Mutations at the interface of an antibody Fv designed against a galectin

The starting design was an antibody Fv set against a galectin from Euteleosteomorpha, its heavy chain lying on the target's strands and its light chain on nearby loops. All structures and outcomes here were computed, and none was measured.

Target sequence: MSSVPYNLNLARGVYDKMMMTILGYVKPNAKMFTVNFLRGNDIAFHINPRFNEAAKQVLVRNHKLGERWGAEERDLKGPFPFALGSPFEVSDRDRN

Starting design: VH: EVQLLESGPELVRLGASVKVSCKASGYRTLFYNIYWVKQSHGKSLEWIGYIFLLLGITSYNQKFKGKATLTVDKSSSTAFMHLNSLTSEDSAVYYCARPNAPTLRGPGMSYWGQGTSVTVSS VL: DIVMTQAAPSVPVTPGESVSISCRSSKSLSMGPNNSYLYWFLQRPGQSPQLLIYRGSYRSSGVPDRFSGSGSGTAFTLRISKVEAEDVGVYYCMQSLEQPYTFGGGTKLDVK

Structure prediction before any mutation:
């Protein structure tokens, strides 16, 4: 896999019905990682899994408009969706 | 459909080597870890390690480092486990296993091969 | 290494009754609410293991709802309500919080 961070620019191809999917692999010793779906200078969707924050695993979700972050979302309906030493799949439709 | 087909039974001599195969089929087969598990007769299960088929990334139980080597042939979607310097303690059934999806629900081993019996004889 | 202990090597049960199988870990497997790195497998005679429960309490696809997992921290339980003859086999717990992943010693369900 390419080195981190990895950026992919989608020139004029992003539409309302488009779904973008990122496939990756979580290293066995990862402490956290970040996936950002960008739109211009904004972060349209920020996903930050943390594997040991005060002895808990937390999935931080947010967005950034210009230089201003929104409110962090941390609640999960199911089990923590990432695992150390495992591949992962994230799409811009996984926001909620 | 997902299938894991392992190679057949092996009868090998002390000190020899053996290579067990695990041919995977199904959608996005390379985007999965293949886990290897040992079960000695009448005993519990031991995790050996895994290999991420797409990138060949491996992780090993320290107990099996030096004993087991995991590789992949991507063109055939086949994982291999090489066991060297065999002793009677290596006699066991060896399973390969795979999670249900590559996604975020964790590494549950939903699909298992049929097992490969390895018997080490003097 | 995290040690997984299944104190009962065998549990007798009559078909139609319920049974509970226990598993303890040497270290907490919980990383938040409903986030335990604990799995349950069934190995029927002559067969490969089958995943029943993942992440403490979630049933794997195709597993009947008479199987349920519960517990947190270091103590976990697999409950089988209305046991059927096909439920015979050895039940193993496994942790995936830390490598090496480790299994319990197994509990044989002896269906009479």
């Amino acid at each position: 896999m390419s080195s981190v961070p990895y950026n992919l620019n989608l020139a004029r191809g992003v539409y309302d019905k488009m779904m973008m999917t990122i496939l990756g692999y979580v290293k066995p010793n990862a402490k956290m990682f970040t996936v950002n779906f960008l739109r211009g200078n904004d972060i349209a969707f920020h996903i930050n899994p943390r594997f040991n924050e005060a002895a808990k695993q937390v999935l931080v979700r947010n967005h950034k408009l210009g230089e201003r972050w929104g409110a962090e979302e941390r609640d999960l309906k199911g089990p923590f969706p990432f695992a150390l030493g495992s591949p992962f799949e994230v799409s811009d439709r996984d926001r909620n | 459909e997902v299938q894991l087909l392992e190679s057949g039974p092996e009868l090998v001599r002390l000190g020899a080597s053996v290579k067990v195969s695990c041919k995977a089929s199904g959608y996005r087969t390379l985007f999965y870890n293949i886990y290897w598990v040992k079960q000695s007769h009448g005993k519990s299960l031991e995790w050996i390690g895994y290999i991420f088929l797409l990138l060949g990334i491996t992780s090993y139980n320290q107990k099996f480092k030096g004993k087991a080597t995991l590789t992949v042939d991507k063109s055939s979607s086949t994982a291999f486990m090489h066991l060297n310097s065999l002793t009677s303690e290596d006699s066991a059934v060896y399973y390969c296993a795979r999670p249900n999806a590559p996604t975020l629900r964790g590494p549950g081993m939903s699909y298992w091969g049929q097992g490969t019996s390895v018997t080490v004889s003097s | 290494d995290i040690v997984m202990t299944q104190a009962a090597p065998s549990v007798p049960v009559t078909p139609g009754e319920s049974v509970s199988i226990s598993c303890r870990s040497s270290k907490s497997l919980s990383m938040g609410p409903n986030n335990s790195y604990l799995y349950w497998f069934l190995q029927r005679p002559g067969q490969s293991p089958q995943l029943l429960i993942y992440r403490g309490s979630y049933r794997s696809s195709g597993v009947p709802d008479r199987f349920s997992g519960s517990g947190s921290g270091t103590a976990f339980t697999l409950r089988i309500s209305k046991v059927e003859a096909e439920d015979v086999g050895v039940y193993y717990c496994m942790q995936s919080l830390e490598q090496p992943y480790t299994f319990g010693g197994g509990t044989k369900l002896d269906v009479k």

H: and L: mark the binder's heavy and light chains, and unprefixed residues belong to the target. Numbering is sequential along each chain.

In the heavy chain, H:Arg28 formed a salt bridge with Glu89, and H:Phe31 rested on Leu23, Pro87 and Phe88. H:Asn33 and H:Tyr50 hydrogen-bonded to the Gly85 backbone, while H:Tyr50, H:Phe52 and H:Ile57 surrounded Tyr25. CDR-H3 reached Pro87 and Pro81. In the light chain, H-bonds from L:Met31, L:Asn35 and L:Tyr37 converged on Gln57, and L:Arg55 and L:Tyr58 lay against Pro79. Each new design was made from the running best and compared with it.

Design 1 combined H:p.Asn33Ser, H:p.Ile57His and L:p.Tyr101Arg and was a poorer predicted binder. No reliable pose emerged. Serine may be too short for the bond H:Asn33 made to Gly85, histidine is a more polar partner for Tyr25, and arginine put a charge near Leu84. Any of these could have contributed.

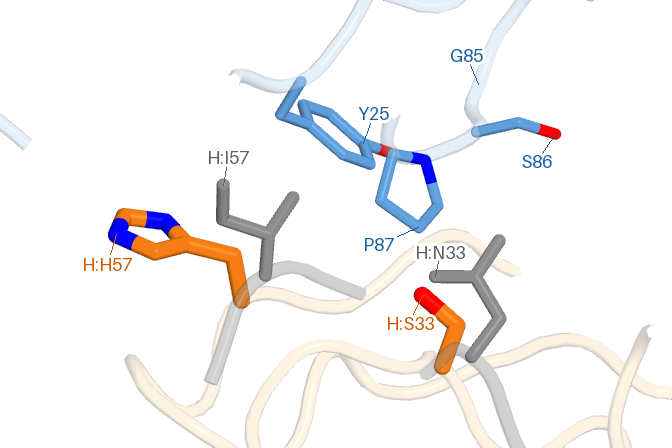
H:p.Ile57His and H:p.Asn33Ser overlaid on the earlier pose near Tyr25 and Gly85, with old side chains gray, new ones orange and target residues blue. Each close-up shows one of several predicted models, with close polar atoms joined by dashes; some don't hold up in repeat predictions, and the text doesn't count them.

Design 2, with H:p.Pro102Ala and H:p.Ser110Leu, ranked about level with the start and was not kept. H:Ala102 gave up the proline's contact with Pro87, and H:Leu104 left Pro81, apparently at little net cost. Neither residue at H:110 held the target.

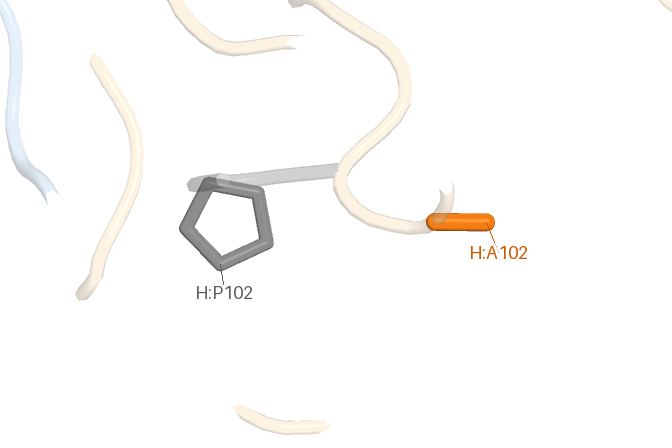
H:p.Pro102Ala, with the old binder overlaid on the new pose and no target residue near enough to draw.

Design 3 introduced H:p.Phe31Asn and H:p.Pro99Gln and was favored by the calculation. In CDR-H1, H:Asn31 still touched Leu23 but traded packing on Pro87 and Phe88 for a hydrogen bond to the Phe88 backbone. In CDR-H3, H:Gln99 bonded to Ser86, where proline had made no lasting contact. H:Asn33 settled against Pro87, and the H:Arg28 salt bridge disappeared. Amides plausibly suit this strand's polar groups, though the mutations were not tested apart. This became the running best.

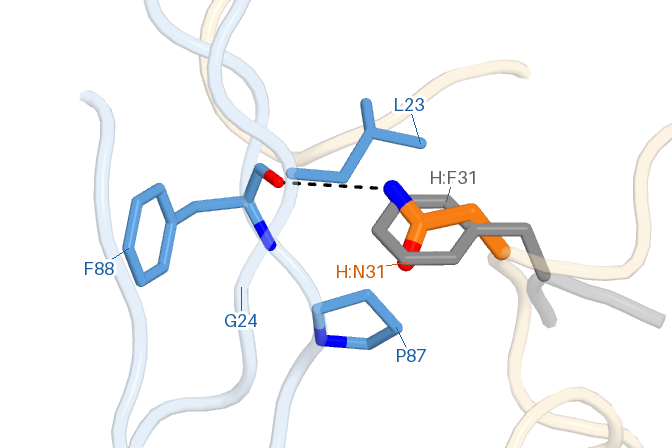
H:p.Phe31Asn beside Leu23, Pro87 and Phe88.

Design 4 carried L:p.Gly32Leu and L:p.Asn34Tyr in CDR-L1 and ranked far lower. The original residues had only grazed Ala55, Lys56 and Pro79, and the variant could not be placed with confidence. Larger side chains may have crowded the target's loops, or CDR-L1 may need glycine's flexibility.

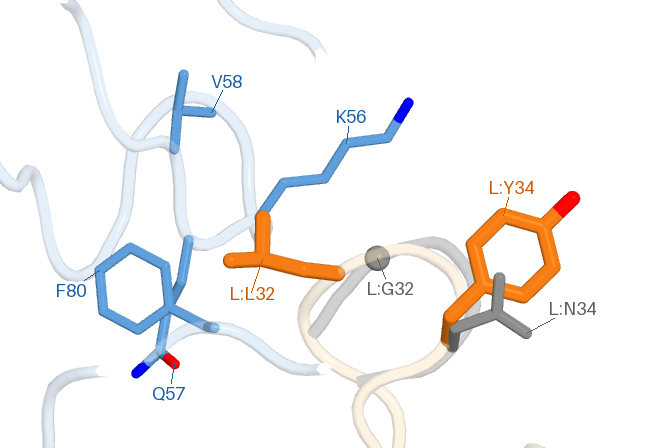
L:p.Gly32Leu and L:p.Asn34Tyr overlaid on the earlier pose near Lys56, Gln57 and Phe80.

In design 5, H:p.Phe52Pro and L:p.Tyr58Arg were together predicted to be very harmful. The pose became uncertain. Both removed aromatic rings, one from Tyr25 and Pro87 and the other from Pro79. Such rings pack well against proline, and a proline at H:52 could also have distorted CDR-H2.

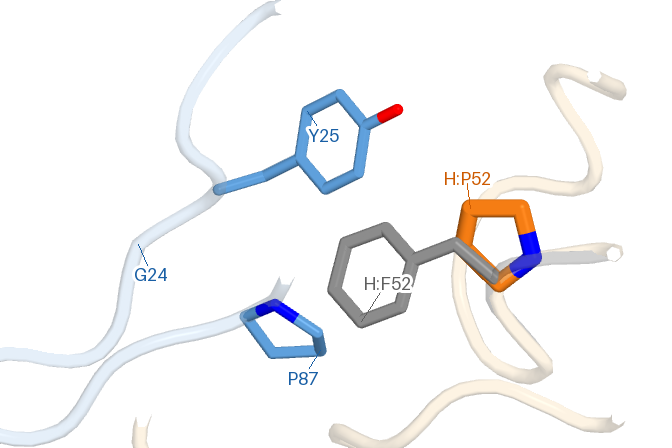
H:p.Phe52Pro overlaid on the earlier pose near Gly24, Tyr25 and Pro87.

Design 6 paired H:p.Phe52Trp with H:p.Leu104Ile, which proved harmless in the prediction but brought no gain. Tryptophan kept the contacts with Tyr25 and Pro87 and added Gly24, suggesting room for a larger ring. H:Leu104 had lain against Pro81, Phe82 and Glu89, whereas isoleucine only brushed Pro81. A gain and a loss may have cancelled, and design 3 remained the running best.

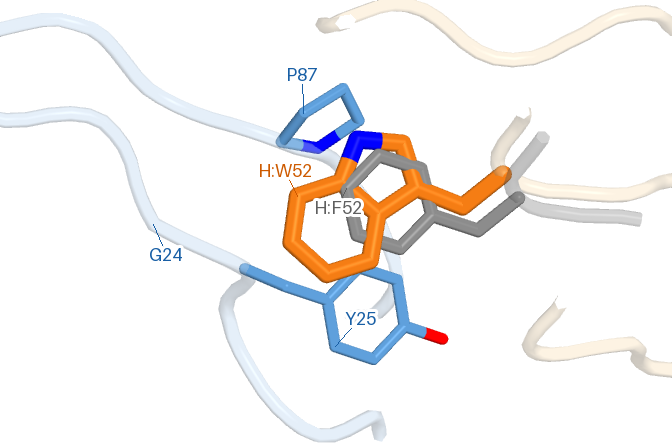
H:p.Phe52Trp beside Gly24, Tyr25 and Pro87.

Design 7, bearing H:p.Tyr32Phe and L:p.Tyr58Gln, was disfavored by the calculation. It had no dependable pose. H:Tyr32 had been only marginally in contact with Pro87, so removing the L:Tyr58 ring from Pro79 is the more obvious, though unproven, explanation.

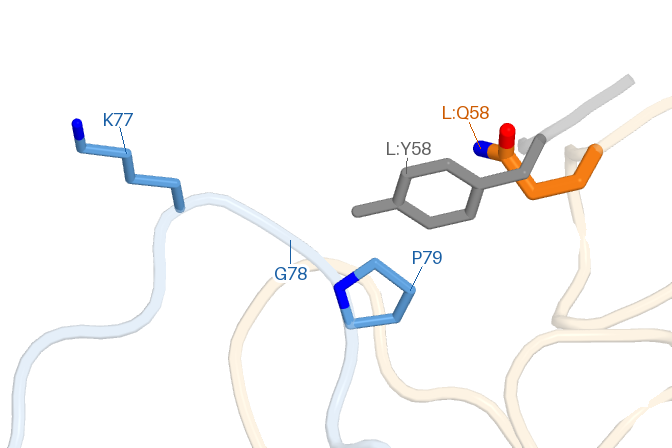
L:p.Tyr58Gln beside Lys77, Gly78 and Pro79.

Design 8 brought together H:p.Asn31Phe, H:p.Thr103Ser and L:p.Met31Gln and ranked lower. Its placement was also unresolved. Restoring phenylalanine removed the asparagine that bonded to Phe88, and glutamine replaced a methionine nestled along Asn52, Ala55, Lys56 and Gln57. H:Thr103 had scarcely reached Pro81, making the other changes likelier causes.

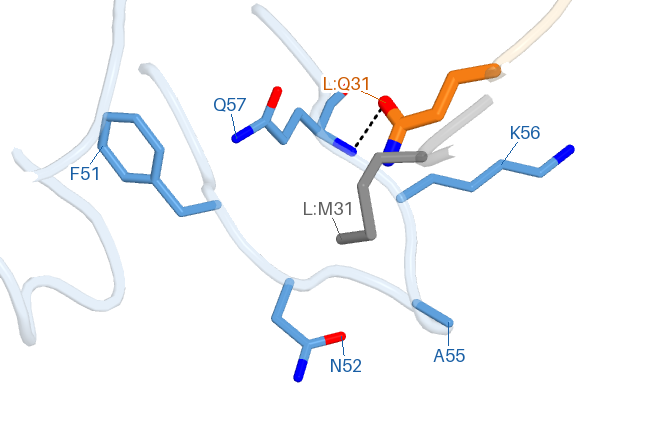
L:p.Met31Gln beside Asn52, Ala55, Lys56 and Gln57.

Design 9 combined H:p.Pro102Ala with H:p.Gly106Ser and was a much better predicted binder. H:Pro102 had rested on Phe88; alanine instead met Phe82 and formed backbone hydrogen bonds with Pro87 and Glu89. Unlike proline, alanine has a backbone NH, which may have helped CDR-H3 pair with the strand. H:Ala101 gained Pro87 and Phe88, and H:Leu104 reached Phe45, although H:Asn33 left Pro87. H:Ser106 only skimmed Pro81. Because the same alanine brought no gain in design 2, it probably depended on H:Ser106 or on the mutations of design 3. Design 9 became the running best.

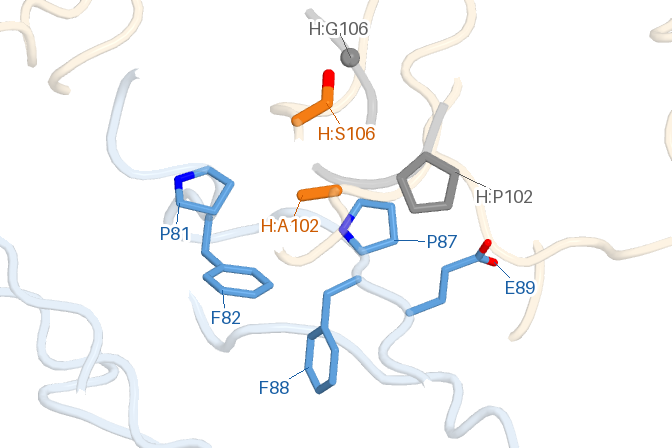
H:p.Pro102Ala and H:p.Gly106Ser beside Pro81, Phe82, Pro87 and Glu89.

Design 10, with H:p.Ala101Thr and H:p.Gly108Asn, was strongly disfavored. Threonine lost alanine's hold on Pro87 and Phe88, and asparagine lost glycine's faint contact with Pro81. H:Ala102 parted from Phe82 and Pro87, and H:Leu104 from Phe45, while H:Gln99 picked up Pro87. A branched, polar residue at H:101 or the loss of glycine may have reshaped the loop.

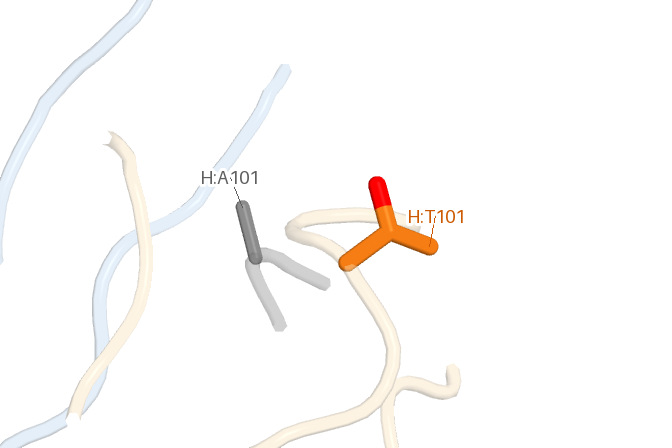
H:p.Ala101Thr, with the old binder overlaid on the new pose and no target residue near enough to draw.

Design 11 contained H:p.Ala101Pro and H:p.Pro107Val and was a far poorer predicted binder. H:Pro101 made no stable contact, and H:Val107 lay on Ala83 instead of Pro79 and Pro81. H:Ala102 lost Phe82 and its backbone bonds to the strand, suggesting that CDR-H3 had shifted as a whole.

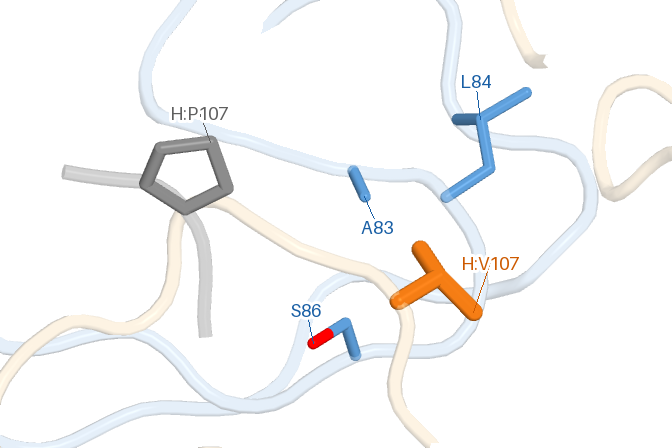
H:p.Pro107Val near Ala83, Leu84 and Ser86, with the old binder overlaid on the new pose.

Design 12 joined H:p.Ala101Pro to H:p.Met109Lys and H:p.Ser110Leu and ranked higher. This time H:Pro101 covered Pro87 and Phe88 and extended to Glu89, and L:Arg55 gained a bond to the Phe82 backbone. H:109 and H:110 stayed off the target, so contacts do not explain any part they played. Proline could evidently fit at H:101, which points toward the loss of H:Pro107 as the trouble in design 11. All three mutations passed into the new running best.

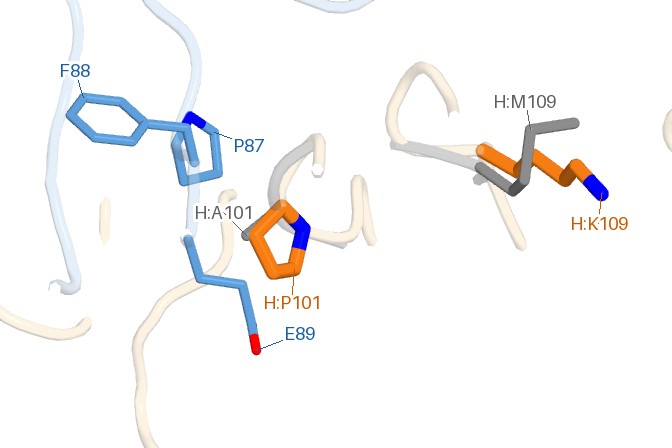
H:p.Ala101Pro and H:p.Met109Lys, with Pro87, Phe88 and Glu89.

In design 13, H:p.Asn33Val, H:p.Tyr50Trp and the framework mutation L:p.Tyr54Arg were predicted to be severely harmful as a set. Valine lay on Pro87 and tryptophan on Tyr25, but the hydrogen bonds from these positions to Gly85 and Tyr25 vanished, as did that from H:Gln99 to Ser86. L:Arg54 lost a slight contact with Pro79, while L:Pro33 gained Lys56. Packing seemed a poor substitute for the polar network.

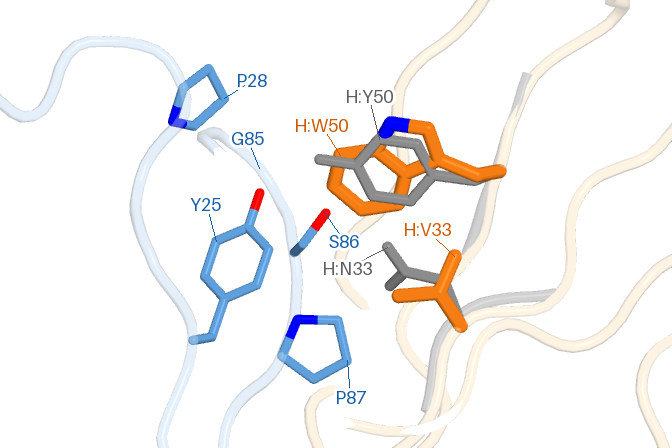
H:p.Tyr50Trp and H:p.Asn33Val beside Tyr25, Gly85, Ser86 and Pro87.

Design 14 carried H:p.Pro107Gly and L:p.Met31Gln and ranked much lower. Glycine hardly reached Pro81, where proline had covered both Pro79 and Pro81. L:Gln31 still touched Gln57 but lost the backbone bond to it and the contact with Asn52. H:Tyr50 also stopped packing against Tyr25. New contacts with Pro81 from H:Ala102 and L:Arg55 apparently did not compensate.

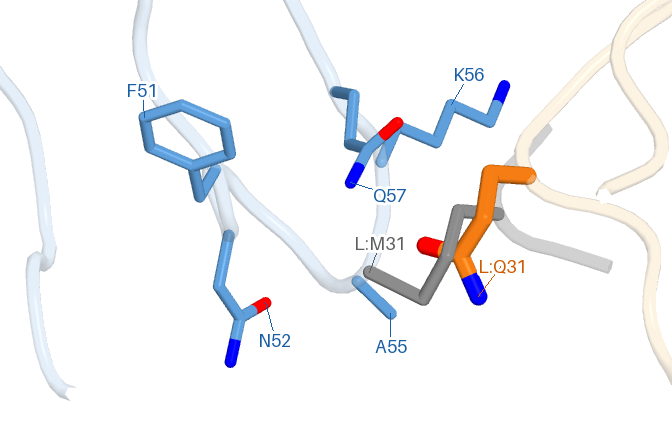
L:p.Met31Gln beside Phe51, Asn52 and Gln57.

Design 15, comprising H:p.Leu55Pro, H:p.Ser106Gly and L:p.Tyr37Asn, was a poorer predicted binder. Direct contacts at H:55 and H:106 were unchanged. L:Tyr37 had bonded to both Gln57 and the Phe82 backbone, a span probably too long for asparagine, which only grazed Gln57. Heavy-chain contacts with Tyr25, Ser86 and Val90 were also lost, although H:Tyr27 and H:Asn31 gained bonds to Glu89.

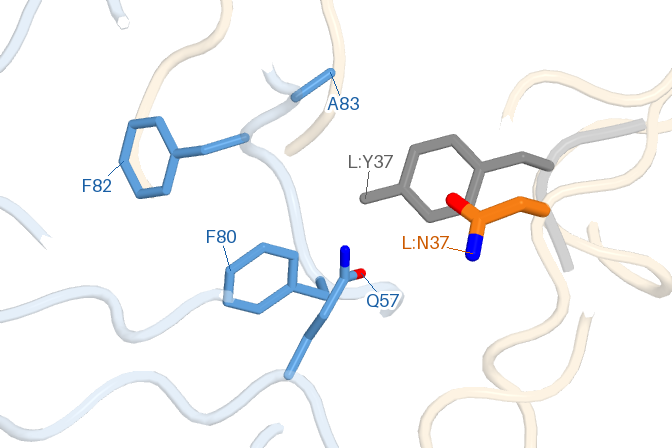
L:p.Tyr37Asn beside Gln57, Phe80 and Phe82.

Design 16 introduced H:p.Asn31Tyr, L:p.Gly32Lys and L:p.Tyr58Thr and was disfavored by the calculation. H:Tyr31 kept Leu23 but not the bond to Phe88, L:Lys32 made no lasting contact, and L:Thr58 let go of Gly78 and Pro79. L:Met31 lost Asn52 and its backbone bond to Gln57, possibly because its neighbor was no longer glycine. The H:Arg28 salt bridge returned and L:Asn35 reached Phe80, yet these gains seemed insufficient.

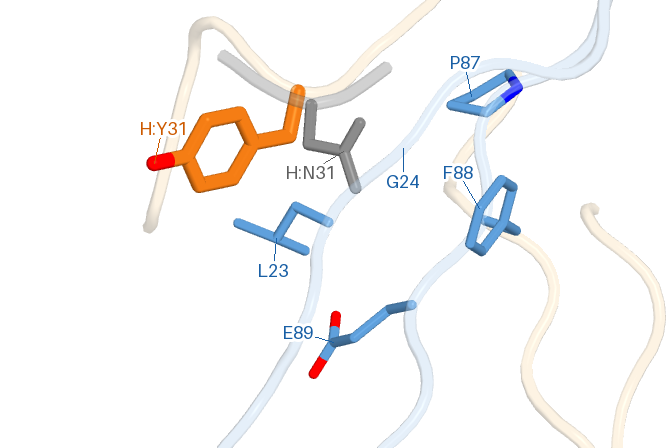
H:p.Asn31Tyr beside Leu23, Phe88 and Glu89.

Design 12 was the best overall, a far better predicted binder than the start, with a confidently modelled interface. It carried H:p.Phe31Asn, H:p.Pro99Gln, H:p.Ala101Pro, H:p.Pro102Ala, H:p.Gly106Ser, H:p.Met109Lys and H:p.Ser110Leu, and its light chain was unchanged.

Final design: VH: EVQLLESGPELVRLGASVKVSCKASGYRTLNYNIYWVKQSHGKSLEWIGYIFLLLGITSYNQKFKGKATLTVDKSSSTAFMHLNSLTSEDSAVYYCARQNPATLRSPGKLYWGQGTSVTVSS VL: DIVMTQAAPSVPVTPGESVSISCRSSKSLSMGPNNSYLYWFLQRPGQSPQLLIYRGSYRSSGVPDRFSGSGSGTAFTLRISKVEAEDVGVYYCMQSLEQPYTFGGGTKLDVK

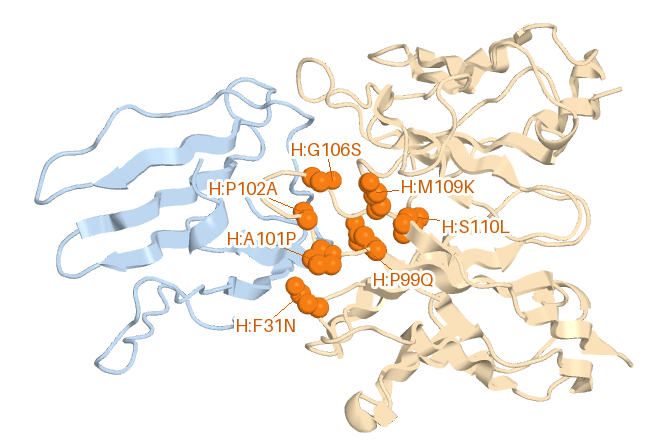
The final complex, with the target pale blue, the binder pale orange and side chains that differ from the start as orange spheres.

Because mutations came in groups, the preferences at single positions remain inferences. The predictions favored hydrogen bonding along the Gly85 to Glu89 strand, using amides at H:31, H:33 and H:99, tyrosine at H:50 and the backbone of H:Ala102, with proline or alanine at H:101. They favored leucine at H:104, which in the final model lay among Phe45, Ile47, Leu59, Phe82 and Val90. Rings suited the target's prolines: phenylalanine or tryptophan at H:52, proline at H:107 and tyrosine at L:58. Around Gln57, the calculation preferred L:Met31, L:Gly32 and L:Tyr37. By the same predictions, a binder should avoid bulk at L:32, removal of those rings, and the exchange of hydrogen bonds to the strand for packing alone, even where a salt bridge to Glu89 is gained.